Nanobody variants against a DUF1330 domain-containing protein

The nanobody covers a mostly helical surface of its target, a DUF1330 domain-containing protein from Pseudomonadota. The helical stretch mixes charged, polar and aromatic side chains, and neighbouring loops and strands add leucines, valines and basic residues.

Target sequence: MKGYWIILGSAVTDTEAQQEYGRLWGPIAEQYGAKLKVLDPAALVESHTSTRALAVEFDSYAQAKACYADPAYAEAKAMALRAYRREVLIIEGDLG

Starting nanobody sequence: EVQLVESGGGLVQPGGSLRLSCAASGFTFEYYGMSWVRQAPGKGLEWIGVIFFDLDIYYNPSLKSLVTISRDNSKNTLYLQMNSLRAEDTATYYCARDLRYDSSTGRITSGIWGQGTTVTVSS

Folding the sequences together gives this model.
């Protein structure tokens, strides 16, 4: 069973923070084997502020949760939250 | 070791188009955001844009109508498509990973990049 982060995000308003997120994310993604799963942009049927949906796939639900709880990700999360508004949920399954 | 190798530069006529490539090795390409920068003769580095790991793209507003950034993660390759080129676009073009700004000066202060590829726009 795979684990997923499902992320709904607004437009980026602080590109420096988003670049720093990317710099911090790279090593974390390598450690956890986190992979982008591209979703159809049209799948976001309605939202107050989000313009994009992302899925990040992990080998297991335990790995998805462990990545989010890692202190190294806490630093990256702070940059993401400066860069844009987002909502994150973590789920288990095979979405397709 | 991390390596970035730019290619595709050359001489092009004003109004012409050119596609640059950046071959990446030594790291898991799909996990990283990638940037293009350029340096005109006698000038400082100018940021062109960035494509993030989630494929979102941001451009220097002054260059947005000129350029398109894309990536092919299956080939570990970053691309820069340039159209309607002008003499002022003559520069050495670099791809970069882990690009950093000094926000007090607006200068690019660090990053991992290659030797660059030279584009000359001349009749």
């Amino acid at each position: 069973m795979k684990g997923y982060w499902i992320i709904l995000g607004s437009a980026v308003t602080d590109t420096e923070a988003q670049q720093e997120y990317g710099r911090l994310w790279g090593p974390i993604a390598e450690q956890y084997g986190a992979k982008l799963k591209v979703l159809d942009p049209a799948a976001l049927v309605e939202s107050h502020t989000s313009t994009r949906a992302l899925a990040v796939e992990f080998d297991s639900y335990a790995q998805a949760k462990a990545c989010y709880a890692d202190p190294a990700y806490a630093e990256a999360k702070a940059m993401a939250l400066r860069a844009y508004r987002r909502e994150v949920l973590i789920i288990e399954g095979d979405l397709g | 070791e991390v390596q970035l190798v730019e290619s595709g530069g050359g001489l092009v006529q004003p109004g012409g188009s050119l596609r640059l490539s950046c071959a990446a090795s030594g790291f898991t390409f799909e996990y990283y955001g990638m940037s293009w920068v350029r340096q005109a003769p006698g000038k400082g580095l100018e940021w062109i844009g960035v494509i993030f790991f989630d494929l979102d793209i941001y451009y220097n507003p002054s260059l947005k109508s000129l350029v398109t950034i894309s990536r092919d993660n299956s080939k570990n390759t970053l691309y820069l498509q340039m159209n309607s080129l002008r003499a002022e676009d003559t520069a050495t073009y670099y791809c970069a990973r882990d690009l950093r700004y000094d926000s007090s000066t607006g200068r690019i202060t660090s990053g991992i990049w290659g030797q660059g590829t030279t584009v000359t726009v001349s009749s």

Numbering is sequential along each chain and follows no antibody scheme. In the starting design, the binder's CDR1 loop lies around target Glu30, CDR2 stretches from target Val12 to target Trp25 and Leu36, and CDR3 sits by target Arg23.

All structures and effects on binding here are computed predictions, and none is measured. Each trial edits the reference, meaning the best binder so far.

Trial 1. With Tyr58→Met in CDR2, the predicted interface is likely better than that of the starting design. Methionine keeps tyrosine's contacts with target Val12 and Thr15 but gives up its hydrogen bond to the Val12 backbone. CDR1 also loses some contact with target Glu30, so the contacts do not explain the gain. Met58 is carried forward.

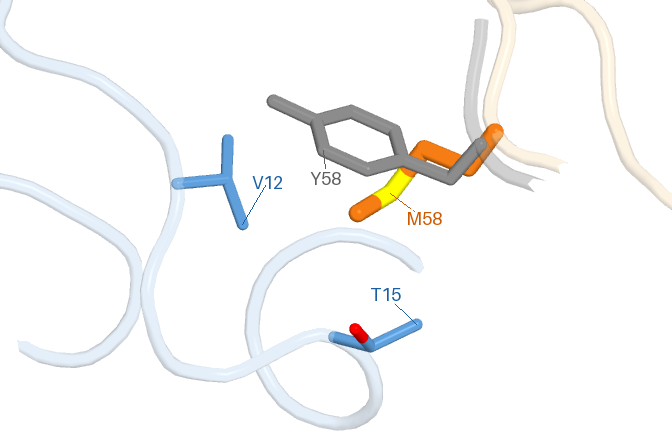
Tyr58→Met, with the old side chain in gray, the new one in orange, and target Val12 and Thr15 in blue. These views use one predicted model apiece and draw its polar contacts as dashes; the description keeps to bonds found in a majority of the models.

Trial 2. The computed outcome of Met58→Glu is a loss of binding. Glutamate still touches target Thr15 but leaves target Val12, while binder Tyr32 regains packing against target Glu30. A carboxylate may be a poorer neighbour for valine, at least in this reference. Met58 stays.

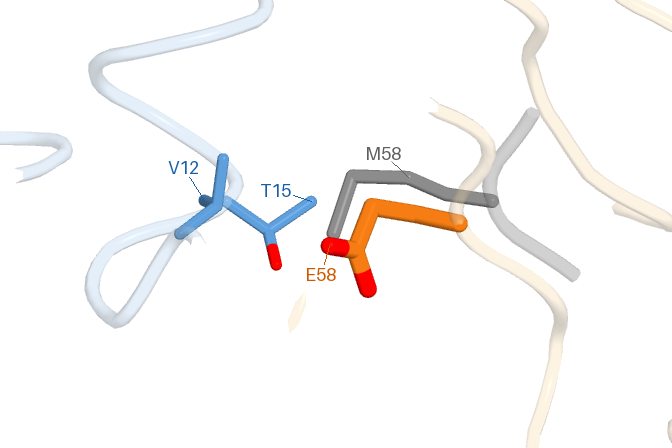
Met58→Glu beside target Val12 and Thr15.

Trial 3. Asp102→Ser, placed in CDR3 of the reference, leaves predicted binding where it was. Aspartate lies against target Glu16, a like charge, whereas serine hydrogen-bonds to it. The apparently better pairing brings no clear benefit, and the edit is set aside.

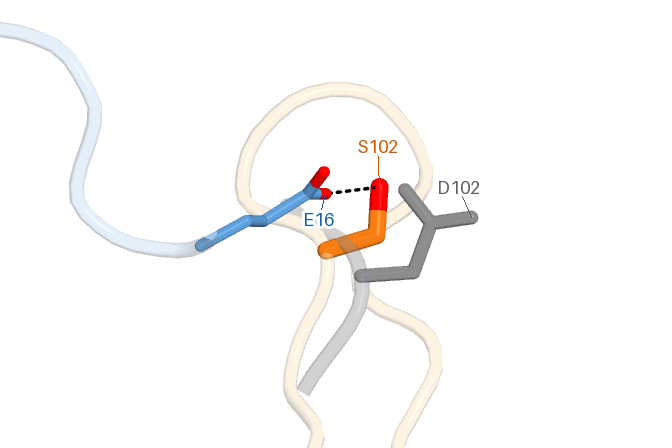
Asp102→Ser beside target Glu16.

Trial 4. Judged against the reference, Asp98→Glu in CDR3 confers diminished binding in the model. Aspartate rests against target Arg23 and makes a backbone hydrogen bond to it, while the longer glutamate hardly engages it. Binder Ser103 gains a hydrogen bond to target Glu16, and binder Thr28 loses one to target Glu30. With charge unchanged, length probably matters, and Asp98 stays.

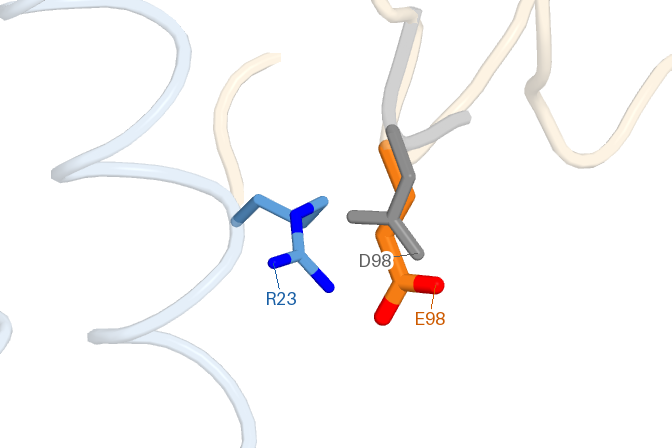
Asp98→Glu beside target Arg23.

Trial 5. The predicted affinity of the Phe53→Trp variant comes out ahead of the reference. This CDR2 residue keeps its contacts with target Trp25 and Leu36 and trades target Lys35 for Val56, on a strand. The larger ring plausibly fills this hydrophobic patch more fully. Trp53 is carried forward.

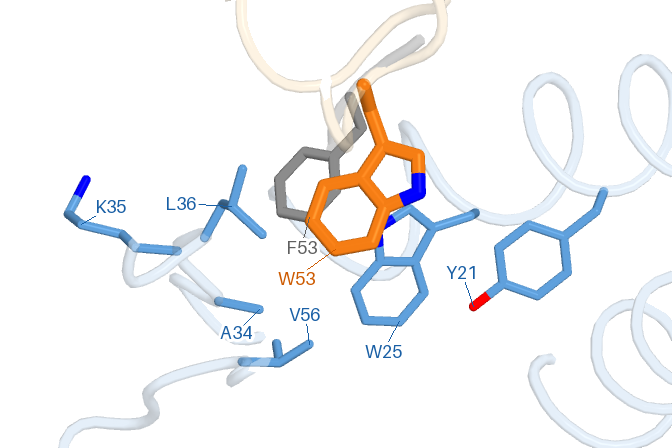
Phe53→Trp among target Trp25, Lys35, Leu36 and Val56.

Trial 6. With Met58→Glu, now alongside Trp53, the modelled interface is likely equal to that of the reference. Glutamate again keeps target Thr15 and loses target Val12. This time binder Arg100 gains contact with target Arg23 and binder Ser103 hydrogen-bonds to target Glu16, which may offset the loss. Met58 stays.

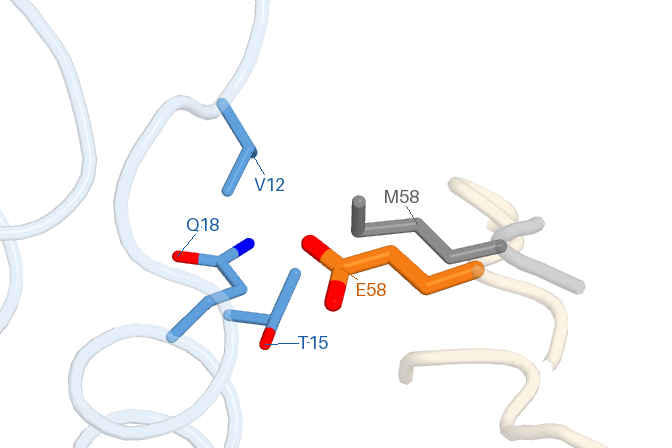
Met58→Glu near target Val12, Thr15 and Gln18.

Trial 7. The expected outcome of Asp102→Gly is no real change in binding. Glycine removes the negative charge near target Glu16 and only grazes that residue. Together with the serine variant, this suggests the repulsion costs little. The reference is unchanged.

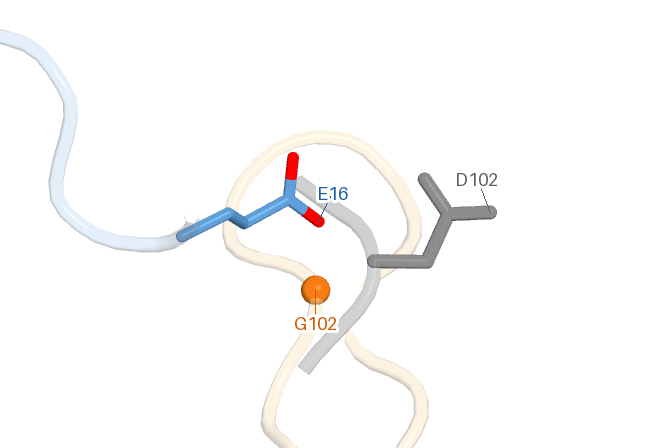
Asp102→Gly beside target Glu16.

Trial 8. Leu55→Ile, placed in CDR2, shifts predicted binding sharply for the worse. Both isomers lie against target Leu36, so the contacts do not explain a loss this large. Isoleucine branches closer to the backbone and may fit the loop poorly. Leu55 stays.

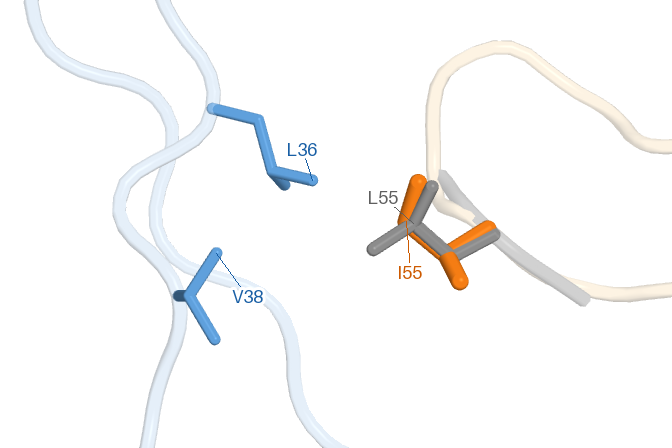
Leu55→Ile near target Leu36 and Val38.

Trial 9. Judged against the reference, Arg100→Leu and Asp102→Ser together confer improved binding in the model. In CDR3, Arg100 forms a salt bridge with target Glu20 but sits near the positive target Arg23, whereas leucine rests against target Gln19. Ser102 drops the like charge beside target Glu16 and scarcely contacts it. Serine alone made no difference in an earlier reference, which hints at Leu100 as the source, though leucine is not tested alone. Both edits are carried forward.

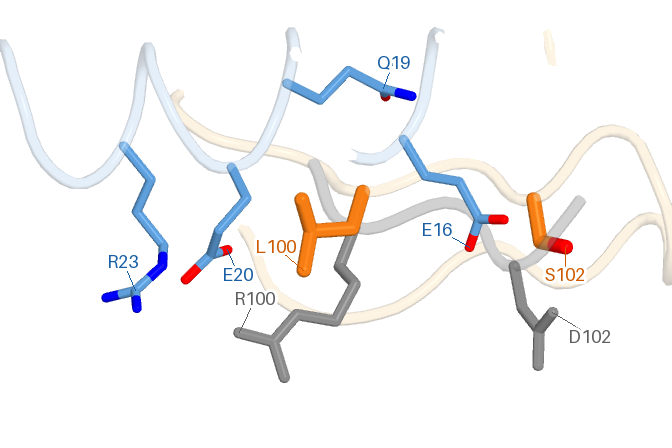
Arg100→Leu and Asp102→Ser with target Glu16, Gln19, Glu20 and Arg23.

Trial 10. The computed affinity of the Asp98→Gln variant comes out far behind the reference. Both side chains touch target Arg23, so the contacts alone give no reason. Glutamine is longer and uncharged, and a short acid probably suits the arginine better. Asp98 stays.

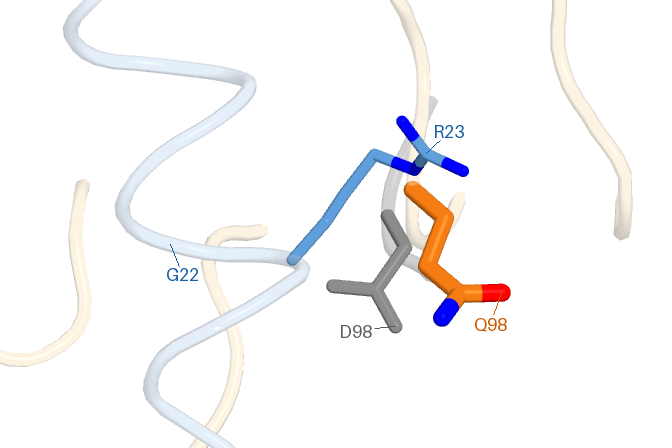
Asp98→Gln near target Gly22 and Arg23.

Trial 11. With Met58→Tyr, the predicted interface is likely on a par with that of the reference. Methionine here touches only target Thr15, and tyrosine adds packing against target Val12 and a hydrogen bond to its backbone. Binder Asp56 also gains a salt bridge with target Arg52. Methionine's earlier advantage seems to depend on the surrounding sequence, but it stays.

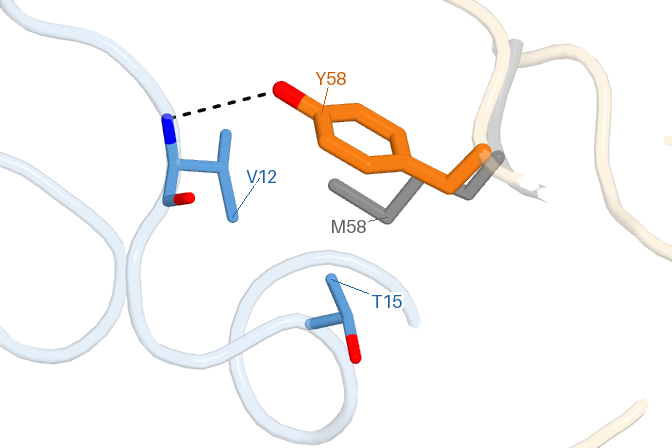
Met58→Tyr beside target Val12 and Thr15.

Trial 12. The modelled outcome of Phe52→Thr in CDR2 is a loss of binding. The phenyl ring lies across target Gln18 and Gln19, while threonine makes no lasting contact, presumably because it is too short. Binder Asp54 picks up target Leu36, but binder Tyr31 loses target Gly26. Phe52 stays.

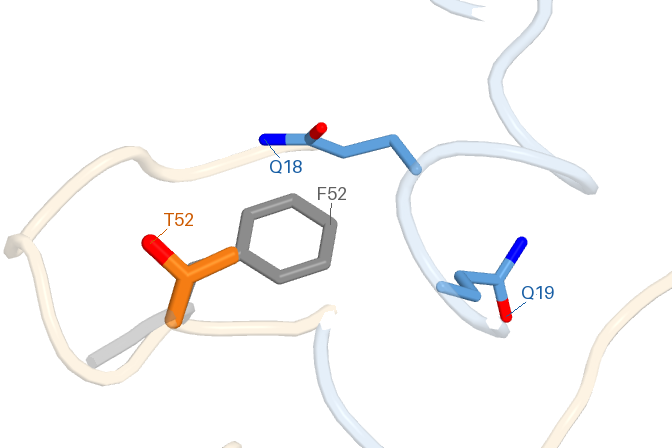
Phe52→Thr near target Gln18 and Gln19.

Trial 13. Asp54→Met, placed in CDR2, shifts predicted binding unfavorably. Methionine keeps the contact with target Leu54 and adds target Gln18, but cannot form aspartate's salt bridge with target Arg52. Binder Asp56 takes up a bridge to that arginine, apparently without making up the difference. Asp54 stays.

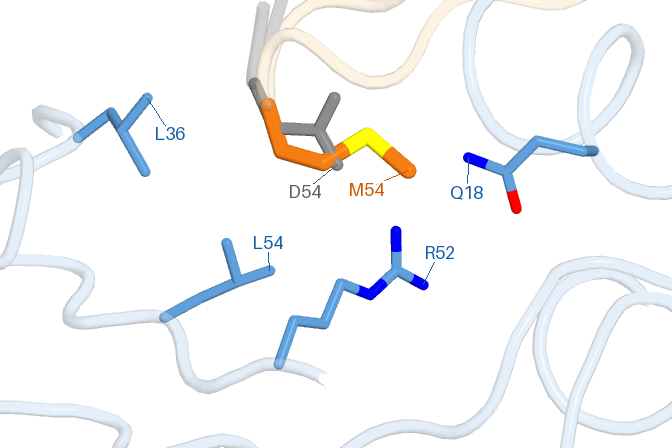
Asp54→Met among target Gln18, Leu36, Arg52 and Leu54.

Trial 14. Judged against the reference, Thr28→Gly and Asp98→Ile together confer greatly diminished binding in the model. In CDR1, a backbone hydrogen bond from glycine replaces threonine's bond to target Glu30. Isoleucine still touches target Arg23 but offers no opposite charge. The binder shifts on the target, and its Tyr31 loses target Gly26 and a hydrogen bond to the backbone of target Ala34. The loss cannot be assigned to either edit, and neither is kept.

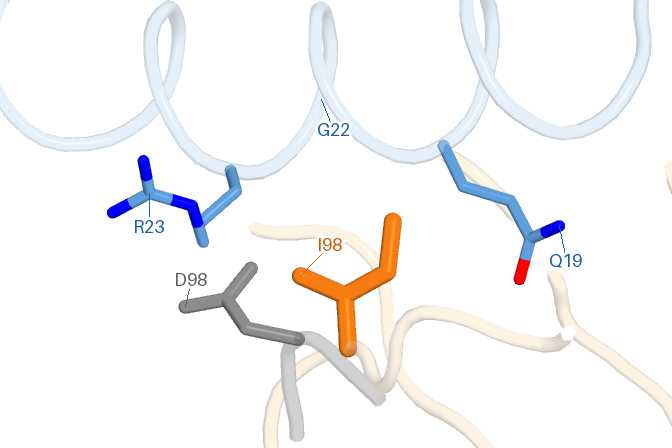
Asp98→Ile near target Gln19, Gly22 and Arg23.

Trial 15. The expected affinity of the Tyr101→Ala variant comes out behind the reference. Either residue hydrogen-bonds through its backbone to target Gln19, and binder Leu100 even gains contact with target Glu20. The contacts leave the loss unexplained, though the ring may help shape CDR3. Tyr101 stays.

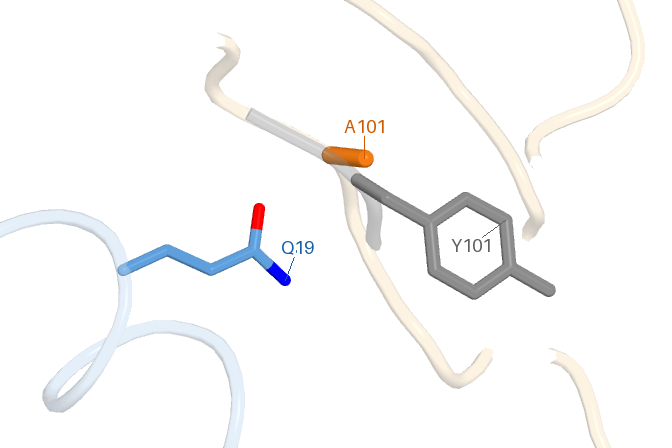
Tyr101→Ala beside target Gln19.

Trial 16. With Trp53→Tyr, the computed interface is likely far worse than that of the reference. Tyrosine keeps target Trp25 and adds target Tyr21 but loses target Leu36 and Val56. Binder Leu55 also parts from target Leu36. A smaller ring with a polar tip seems to cover this hydrophobic patch poorly, and Trp53 stays.

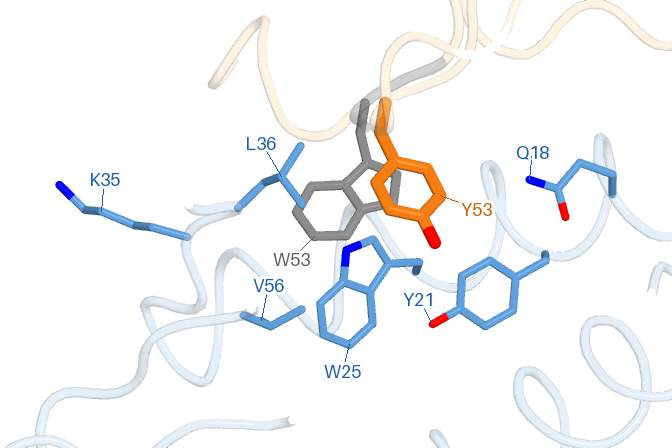
Trp53→Tyr among target Tyr21, Trp25, Leu36 and Val56.

Trial 17. The predicted outcome of Ser104→Asp in CDR3 is no real change in binding. Serine only brushes target Glu16, and aspartate has no consistent partner, which suggests a tolerant position at the rim. The reference is unchanged.

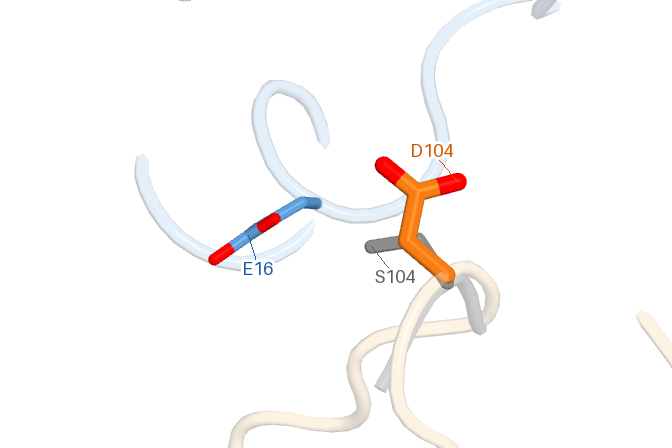
Ser104→Asp with target Glu16.

Trial 18. Leu99→Asn, placed in CDR3, shifts modelled binding unfavorably. Neither residue makes much contact with target Gln19, but binder Tyr31 loses target Gly26 and binder Tyr32 loses target Pro27. Leucine may therefore act indirectly, by supporting CDR1. Leu99 stays.

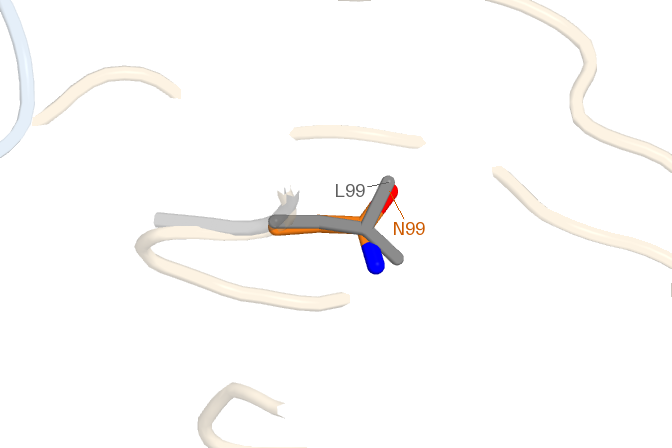
Leu99→Asn, with no target residue close enough to be drawn.

The best design overall is the reference from trial 9, carrying Phe53→Trp, Tyr58→Met, Arg100→Leu and Asp102→Ser. It is predicted to bind far better than the start, and its interface is modelled with confidence.

Final nanobody sequence: EVQLVESGGGLVQPGGSLRLSCAASGFTFEYYGMSWVRQAPGKGLEWIGVIFWDLDIMYNPSLKSLVTISRDNSKNTLYLQMNSLRAEDTATYYCARDLLYSSSTGRITSGIWGQGTTVTVSS

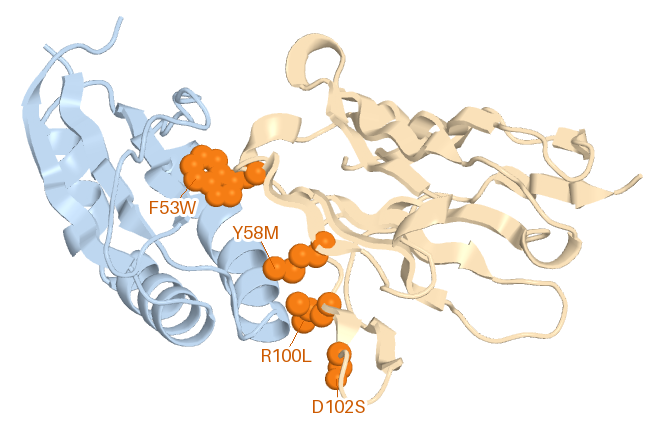
The whole final complex, with the target in pale blue, the binder in pale orange and the side chains that differ from the start as orange spheres.

Against this target, the predictions favor a CDR2 with closely fitted hydrophobic side chains. Binder Trp53 covers target Trp25, Leu36 and Val56, binder Leu55 shares target Leu36, and binder Phe52 spans target Gln18 and Gln19. They also favor short acids facing the target's arginines, with binder Asp54 at target Arg52 and binder Asp98 at target Arg23.

In CDR3, the preferred design pairs an uncharged Leu100 with Ser102 and keeps the bulky Leu99 and Tyr101, which may support the binder's loops. In CDR1, Thr28, Tyr31 and Tyr32 supply hydrogen bonds and aromatic packing around target Glu30, though none is tested alone. Binder positions 102 and 104 tolerate the substitutions tried, and position 58 depends on context, with methionine never outranked.

The predictions argue against tyrosine at binder position 53, isoleucine at 55, longer or uncharged replacements for the aspartates at 54 and 98, small side chains at 52 and 101, and a polar one at 99. Even conservative swaps at 55 and 98 weaken predicted binding, so shape appears to matter there as well as chemical class.